Scientist: This site on the VapC ribonuclease from Azospirillaceae mixes greasy helix side chains with polar groups and exposed loop backbone. How does a nanobody cover the first without stranding the others away from water?
The target is MRVVLDASVAIKLATTEPDSYRAQPLVYCGLHAPDLMFAEITNIIWKKQARGDLTAELGQQALDALSSLRLTVTPSRDLMGMALELASARSHPAYDMFYVALAVRSGIPLITADTRLVGRIRALSPTPSWAYLITPLAEFQPG
The starting nanobody is QVQLQESGGGLVQAGGSLRLSCAASGNTSELYRMGWYRQAPGKEREFVAAILHGVITIYADSVKGRFTISRDNAKNTVYLQMNSLKPEDTAVYYCASGNGKYWGQGTQVTVSS

The predicted pose of the binder on its target:
């Protein structure tokens, strides 16, 4: 099974969070991400360190874990047009739409822990034809 | 709550091998990251290796290529296979889980020259 990861899920593969165990089945999937994911997850790690939730050592270990993952990385510049179109049509922040654009272009589900993103997409009227690709981590079933 | 029990330490000659075991019990949501640290007398505890989600492995530079971490998910047991041991590997080795929230009591590894 192939999936697109965002930073909210990738951090759960690389660090200890209360629900990181939910990400475990993803290690057996073909993992895809836009390259901007690395910038976002670095910012998440920095924020965790700044508030005392991770030591510097654990932050470096998280980066090492991400480097060991076998990811198929798509240049974000290849996604810009679709991401902007999706953001404009839905008044969503463009960052989230890079992940959605990758999922829609590839026909691969986006697995996300961002329940606000999922809720906003599911609340759209009419529901986008691609909404079924946007899968909350809590609902992910490998299979 | 997690409990960790190390075993397999001992005395070995330089160039030799040892296999450490860490049996874990408790809340499975705390067991997805397990690892090994070590502390030599008079030195700070240092990272050795970790395994996340049973398959993602990371190693300190000083042990890459010599040490292998693995996990038996059915037994909730993590192993550290230590090959080509050097006197500088002499330390108490600690099993850890949950970003260092849980620690075992440690097992002594002594490598004689």
């Amino acid at each position: 099974m192939r999936v697109v990861l965002d930073a909210s899920v990738a951090i759960k593969l690389a660090t200890t969070e209360p629900d990181s165990y939910r990400a475990q089945p993803l290690v057996y999937c073909g993992l895809h991400a836009p390259d901007l994911m690395f910038a976002e997850i670095t910012n998440i790690i920095w924020k965790k360190q700044a508030r005392g939730d991770l030591t510097a050592e654990l932050g470096q270990q998280a980066l090492d874990a991400l480097s060991s993952l076998r990811l198929t990385v798509t240049p974000s510049r290849d996604l810009m047009g679709m991401a902007l179109e999706l953001a404009s049509a839905r008044s969503h922040p463009a960052y989230d739409m890079f992940y959605v654009a990758l999922a829609v272009r590839s026909g691969i589900p986006l697995i996300t822990a961002d329940t606000r993103l999922v809720g906003r997409i599911r609340a759209l009227s009419p529901t986008p034809s691609w909404a079924y690709l946007i899968t909350p981590l809590a609902e992910f079933q490998p299979g | 709550q997690v409990q960790l029990q190390e075993s397999g330490g001992g005395l070995v000659q330089a160039g030799g091998s040892l296999r450490l075991s860490c049996a874990a019990s408790g809340n499975t949501s705390e067991l997805y990251r397990m690892g090994w640290y070590r502390q030599a007398p008079g030195k700070e505890r240092e990272f050795v290796a970790a395994i996340l989600h049973g398959v993602i492995t990371i190693y300190a530079d000083s042990v890459k290529g010599r040490f292998t971490i693995s996990r038996d998910n059915a037994k909730n047991t993590v192993y550290l296979q230590m090959n080509s041991l050097k006197p500088e590997d002499t330390a108490v080795y600690y099993c850890a889980s949950g970003n260092g929230k849980y620690w075992g009591q440690g097992t002594q590894v002594t490598v004689s020259s």

Colleague: We can take it one variant at a time, comparing each with the best design so far, the reference. All structures and binding outcomes here are computational estimates, and none has been measured. Numbering runs sequentially along each chain, not by an antibody scheme.

Scientist: Take R33K/I58F/G98A. Binder R33 in CDR1 hydrogen-bonds to target Q61, I58 in CDR2 rests on target Q61, D64 and A65, and G98 in CDR3 has no steady partner. How would you categorise it?

Colleague: Strongly affinity-reducing, by prediction. No reliable binding pose emerges. Lysine shortens one contact residue and phenylalanine enlarges another, but the three mutations arrive together, so none can be singled out.

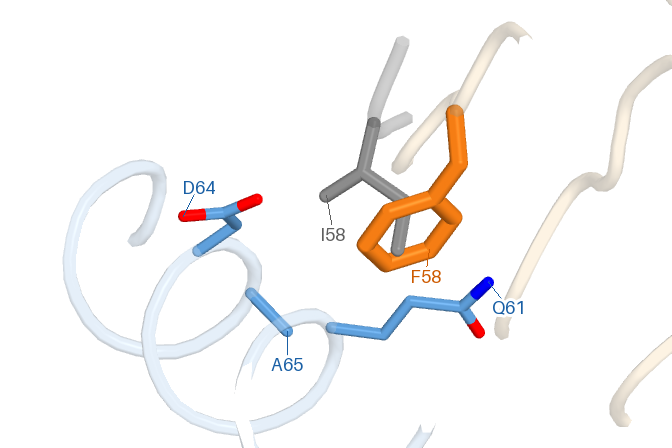
I58F beside target Q61, D64 and A65, with the old side chain gray, the new one orange and target residues blue. Each close-up shows one of several predicted models, with close polar atoms joined by dashes; the text follows the consensus of the predictions, so the two can differ.

Scientist: Is R33G, which removes the side chain bonded to target Q61, something I'd regret ordering?

Colleague: Probably; predicted binding gets much worse, and the complex has no dependable pose. Glycine cannot reach the glutamine and also loosens the backbone, so I infer that arginine's long polar arm helps seat the nanobody.

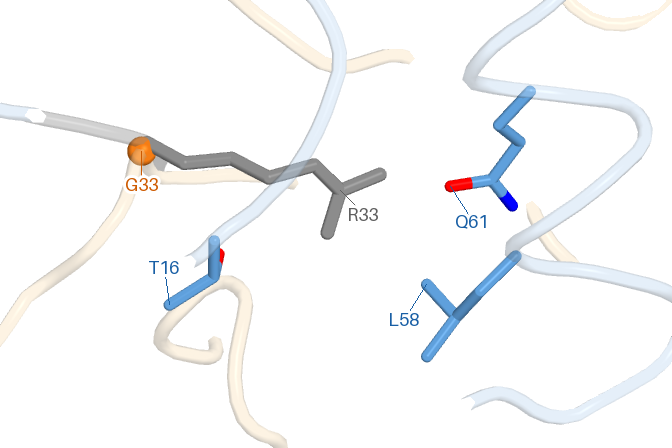
R33G laid onto the reference pose, with target T16, L58 and Q61.

Scientist: Next is Y32F/V55G/I58P. Binder Y32 lies against target T16, S20 and Y21 and hydrogen-bonds to the backbone of E17. V55 in CDR2 touches target V27, and I58 covers Q61, D64 and A65. If built, would it beat the reference?

Colleague: Probably not; it is expected to fall far short, with no convincing pose. It removes a hydroxyl, deletes a hydrophobic side chain and introduces a backbone-constraining proline. Any of these could contribute.

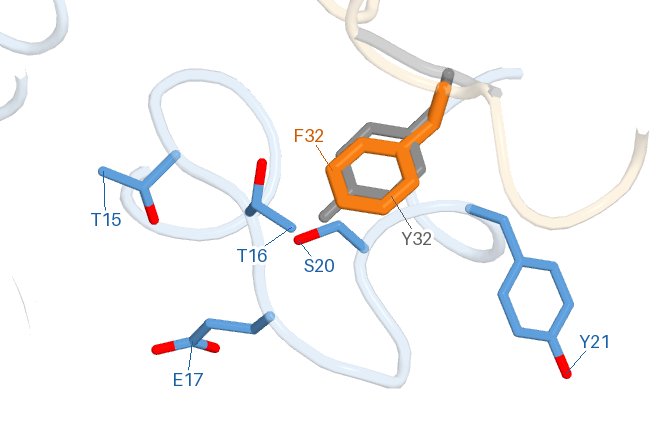
Y32F laid onto the reference pose, with target T15, T16, E17, S20 and Y21.

Scientist: G98F puts a ring where the binder has no steady contact. What is the predicted binding consequence?

Colleague: None. The phenylalanine settles against target T16, yet the variant is about level with the reference and is not kept. An added contact is evidently not always a useful one.

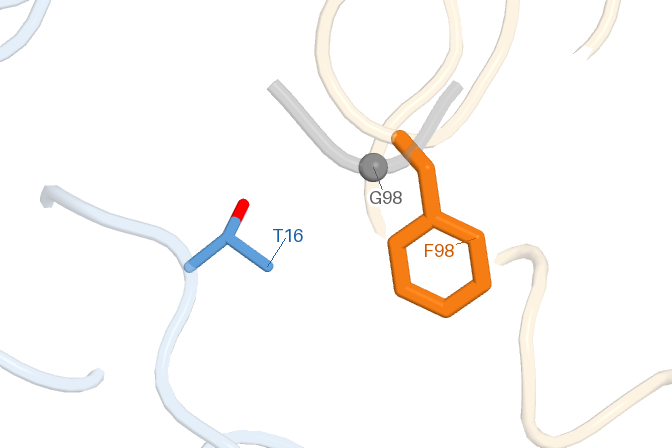
G98F beside target T16.

Scientist: How would you class I58M, replacing the isoleucine on target Q61, D64 and A65?

Colleague: Affinity-reducing in the prediction, and the pose becomes uncertain. Methionine is hydrophobic too, but longer, unbranched and more flexible. Shape seems to matter against this helix, beyond simple greasiness.

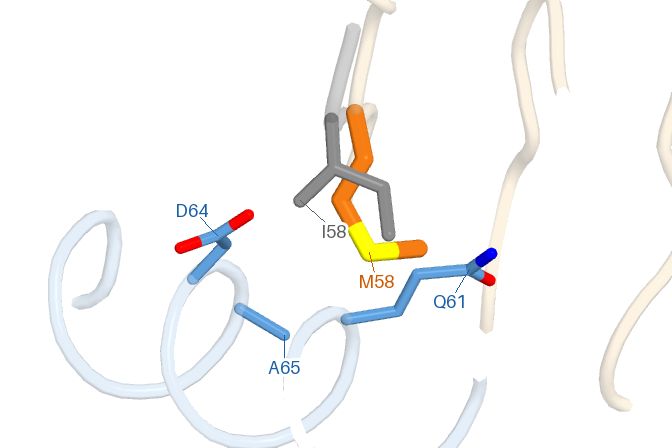
I58M beside target Q61, D64 and A65.

Scientist: G100N changes a CDR3 glycine with no lasting target contact. Would I regret ordering it?

Colleague: No, predicted binding improves greatly, and this becomes the reference. N100 packs against target L58. Elsewhere, binder framework Y37 now touches target E57 and hydrogen-bonds to Q61, and binder I56 reaches target L13, although binder N99 gives up a hydrogen bond to T16. Replacing a flexible glycine may steady the loop and help the whole face settle.

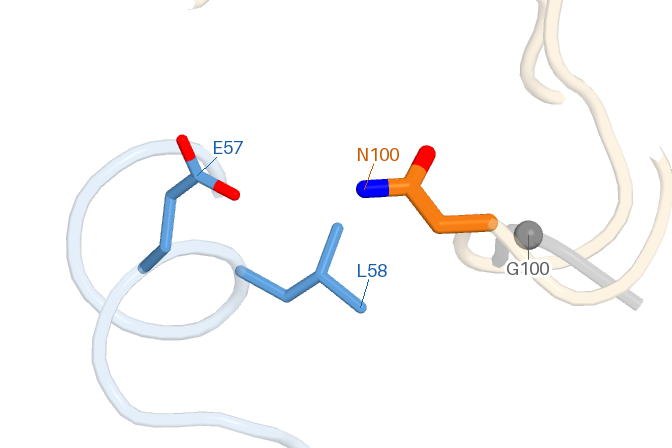
G100N beside target E57 and L58.

Scientist: In this reference, binder V55 sits against target V27 and Y28. Assuming V55W were built, would it bind better?

Colleague: Probably not; the prediction has it falling short. Tryptophan touches the same residues, so its bulk brings no new partner. It may be harder to accommodate, though the contacts alone don't explain the loss.

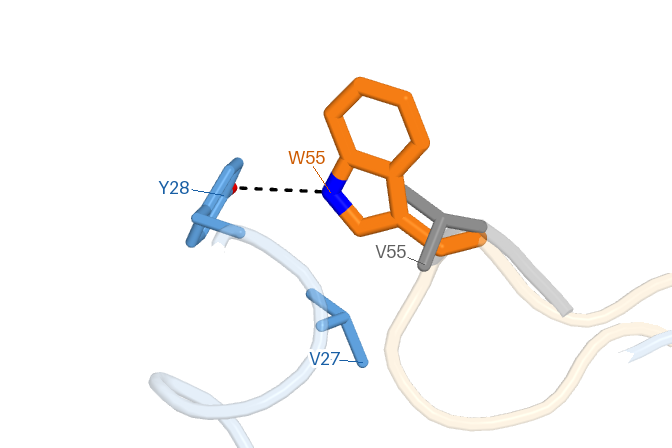
V55W beside target V27 and Y28.

Scientist: Now N99Y. This CDR3 asparagine hydrogen-bonds to target T15 and the backbone of T16, and leans on target L58. A verdict on the outcome?

Colleague: Decline, and the predicted drop is large. Tyrosine keeps the backbone bond and packs on T15, T16 and L58, but the hydrogen bond to T15 goes. A compact amide probably suits this threonine-rich loop better than a large ring.

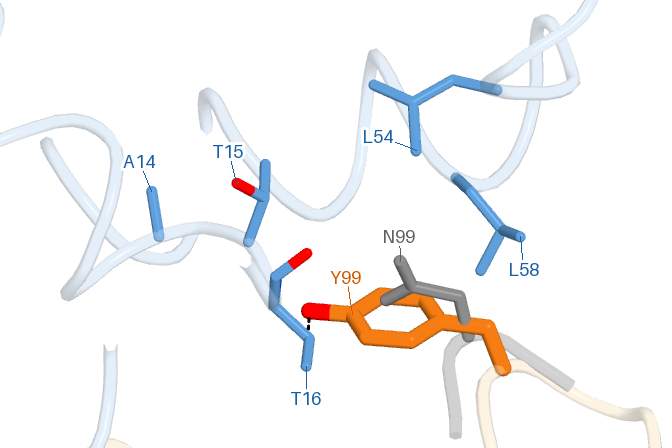
N99Y beside target A14, T15, T16, L54 and L58.

Scientist: Which category fits I58Q, again at the isoleucine facing target Q61, D64 and A65?

Colleague: Sharply affinity-reducing, as computed. The glutamine hydrogen-bonds to the backbone of Q61 and packs on Q61 and A65, but leaves D64. Binder Y32 gains a bond to the backbone of target Y21, and binder N99 reaches target L54. Meanwhile binder I56 loses target L13 and V27, and Y37 loses its packing on E57. As with methionine, a long flexible chain seems to fit poorly, and new hydrogen bonds don't compensate.

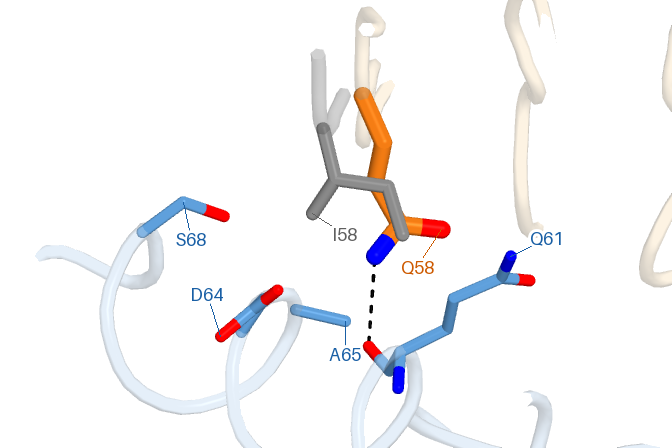
I58Q beside target Q61, D64, A65 and S68.

Scientist: Consider V55I/N99H/N100D. Binder V55 touches target V27 and Y28, N99 bonds to T15 and the T16 backbone, and both asparagines contact target L58. Would I regret this order?

Colleague: Probably; modelled binding gets worse. I55 keeps only V27. H99 retains the backbone bond and packs on T16, L54 and L58, but loses the bond to T15, while D100 only grazes L58. Binder Y37 and I56 also lose their packing on target E57 and L13, respectively. Negative charge near E57 could be unwelcome, but the mutations can't be separated.

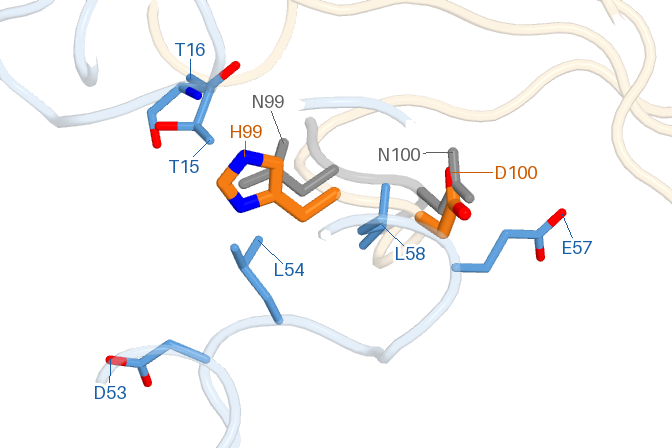
N99H and N100D beside target T15, T16, D53, L54, E57 and L58.

Scientist: Binder L52 in CDR2 rests on target A14. If L52I were made, would it outdo the reference?

Colleague: Probably not; it is predicted to bind less well. Isoleucine merely brushes target L13, A14 and A65. The two side chains have the same atoms, but moving the branch toward the backbone likely spoils the fit against the alanine.

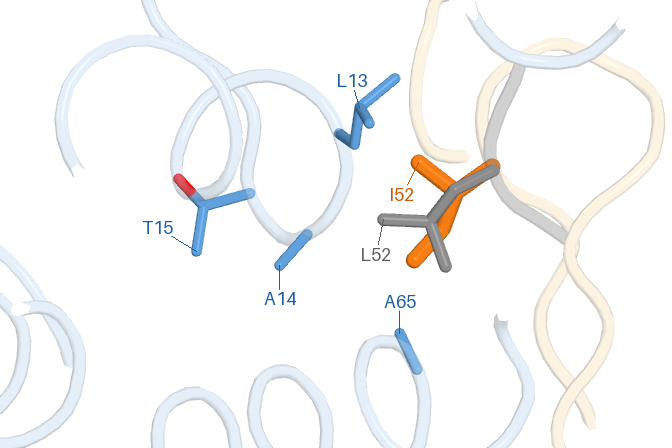
L52I beside target L13, A14, T15 and A65.

Scientist: I58V trims the isoleucine on target Q61, D64 and A65 by one carbon. Your prediction?

Colleague: Improvement, so it joins G100N in the reference. Valine keeps D64 and A65 and lets go of Q61. Unlike methionine and glutamine, it preserves the branch next to the backbone. A short, rigid side chain probably fits best here, perhaps leaving Q61 more room for its polar partners.

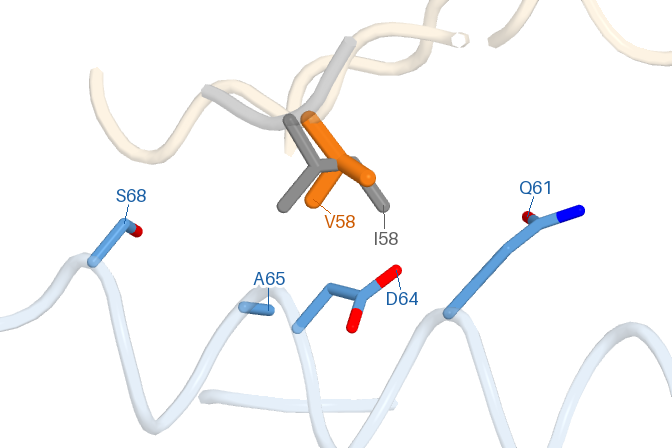
I58V beside target Q61, D64, A65 and S68.

Scientist: T28I/S29F/Y32L is all in CDR1. In the current reference, binder T28 has no steady contact, S29 skims target T16 and P18, and Y32 packs on target Y21. How do you categorise it?

Colleague: Affinity-neutral by prediction, so the reference stays. I28 finds no stable partner, F29 meets Y21, L32 lies on S20 and Y21, and binder L52 picks up target T15. Extra hydrophobic surface seems to bring no net benefit, though opposing effects could be cancelling.

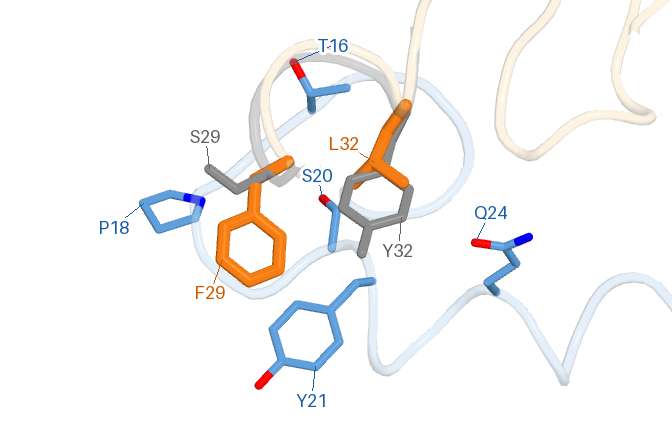
Y32L and S29F beside target T16, P18, S20, Y21 and Q24.

Scientist: And S29G alone, removing the serine that skims target T16 and P18? Any cause for regret?

Colleague: Not really; expected binding is about unchanged, and the mutation isn't carried forward. Glycine keeps a faint touch on T16. That suggests the serine contributes little at this edge.

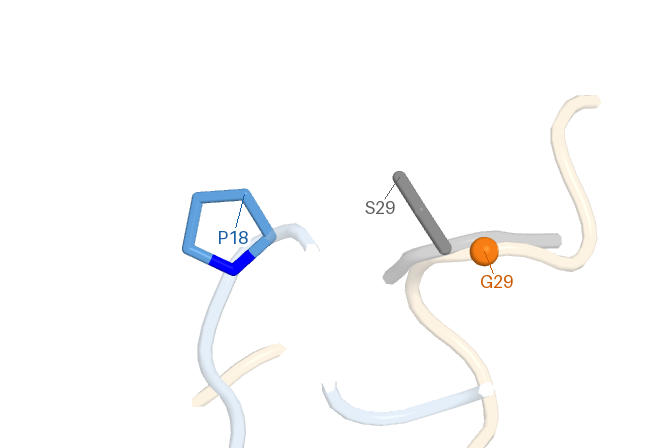
S29G beside target P18.

Scientist: Then S29H/Y32H/A50V. Binder S29 lightly touches target T16 and P18, Y32 sits on Y21, and A50 in CDR2 hardly reaches Q61. Assuming it were built, would it beat the reference?

Colleague: Most likely, yes, according to the prediction, and it becomes the new reference. H29 packs on Y21, H32 hydrogen-bonds to T16 and packs on T16 and S20, and V50 has no steady contact. Binder N99 gains a bond to T16 too. Some packing is lost: binder R33 on target L58, Y37 on E57, and H53 on S20. Histidine offers both a flat ring and polar nitrogens, which plausibly suits this mixed surface, but no single mutation can take the credit.

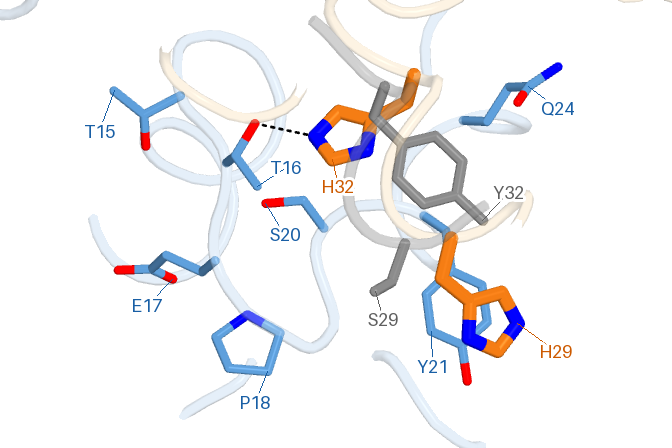
Y32H and S29H beside target T15, T16, E17, P18, S20, Y21 and Q24.

Scientist: Binder I56 in CDR2 nestles among target L13, V27, A65 and L69. Sum up I56F.

Colleague: Decline, a steep one in the prediction. Phenylalanine keeps V27 and L69 but loses L13 and A65. Binder H53 gains hydrogen bonds to target Q24, and Y37 packs on E57 again, without rescuing it. A flat ring probably cannot fill this hydrophobic hollow as the branched isoleucine does.

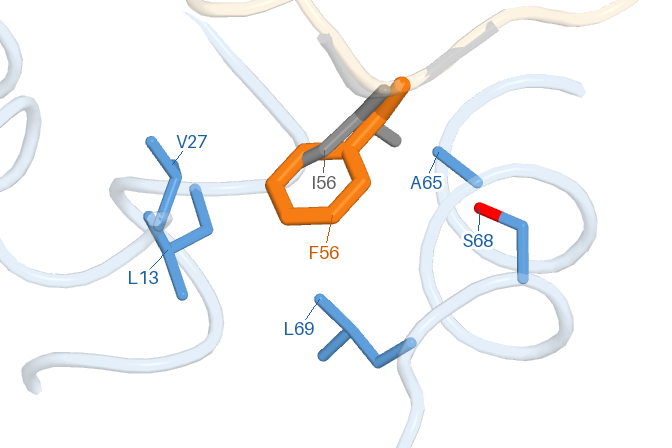
I56F beside target L13, V27, A65, S68 and L69.

Scientist: So which design comes out best overall?

Colleague: The one carrying S29H/Y32H/A50V/I58V/G100N. It is predicted to bind far better than the starting nanobody, with a confidently modelled interface.
Its sequence is QVQLQESGGGLVQAGGSLRLSCAASGNTHELHRMGWYRQAPGKEREFVAVILHGVITVYADSVKGRFTISRDNAKNTVYLQMNSLKPEDTAVYYCASGNNKYWGQGTQVTVSS

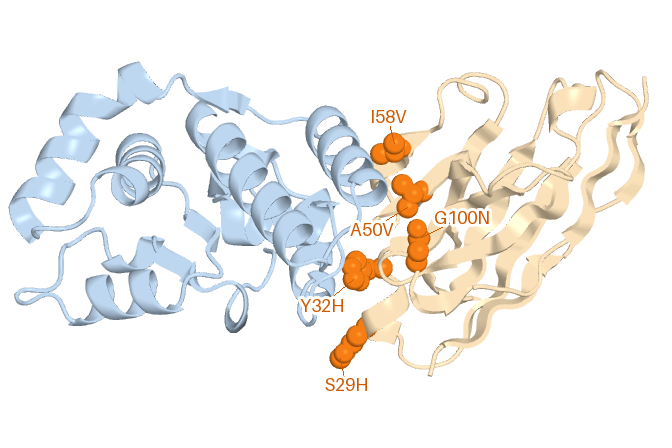
The final complex, with the target pale blue, the binder pale orange and side chains that differ from the start as orange spheres.

Scientist: What does this target want from a binder?

Colleague: The predictions favor closely fitted aliphatic side chains in CDR2: leucine at 52 on target A14, valine at 55 on V27, isoleucine at 56 among L13, V27, A65 and L69, and valine at 58 on D64 and A65. Binder H53 bonds to the backbone of target K12 and packs alongside, though it is never varied.

They also favor polar partners around that core. Target Q61 takes hydrogen bonds from binder R33 and Y37, with F47 packed against it, while target T16 bonds to binder H32 and N99. Binder H29 covers target Y21, although that position seems tolerant. Asparagine is preferred to glycine at 100, even though it has no firm contact in the final model, so its role may be to shape the loop.

The things to avoid, on these predictions, are large rings at binder 55, 56 and 99, long flexible chains at 58, isoleucine at 52, and stripping the side chain from R33.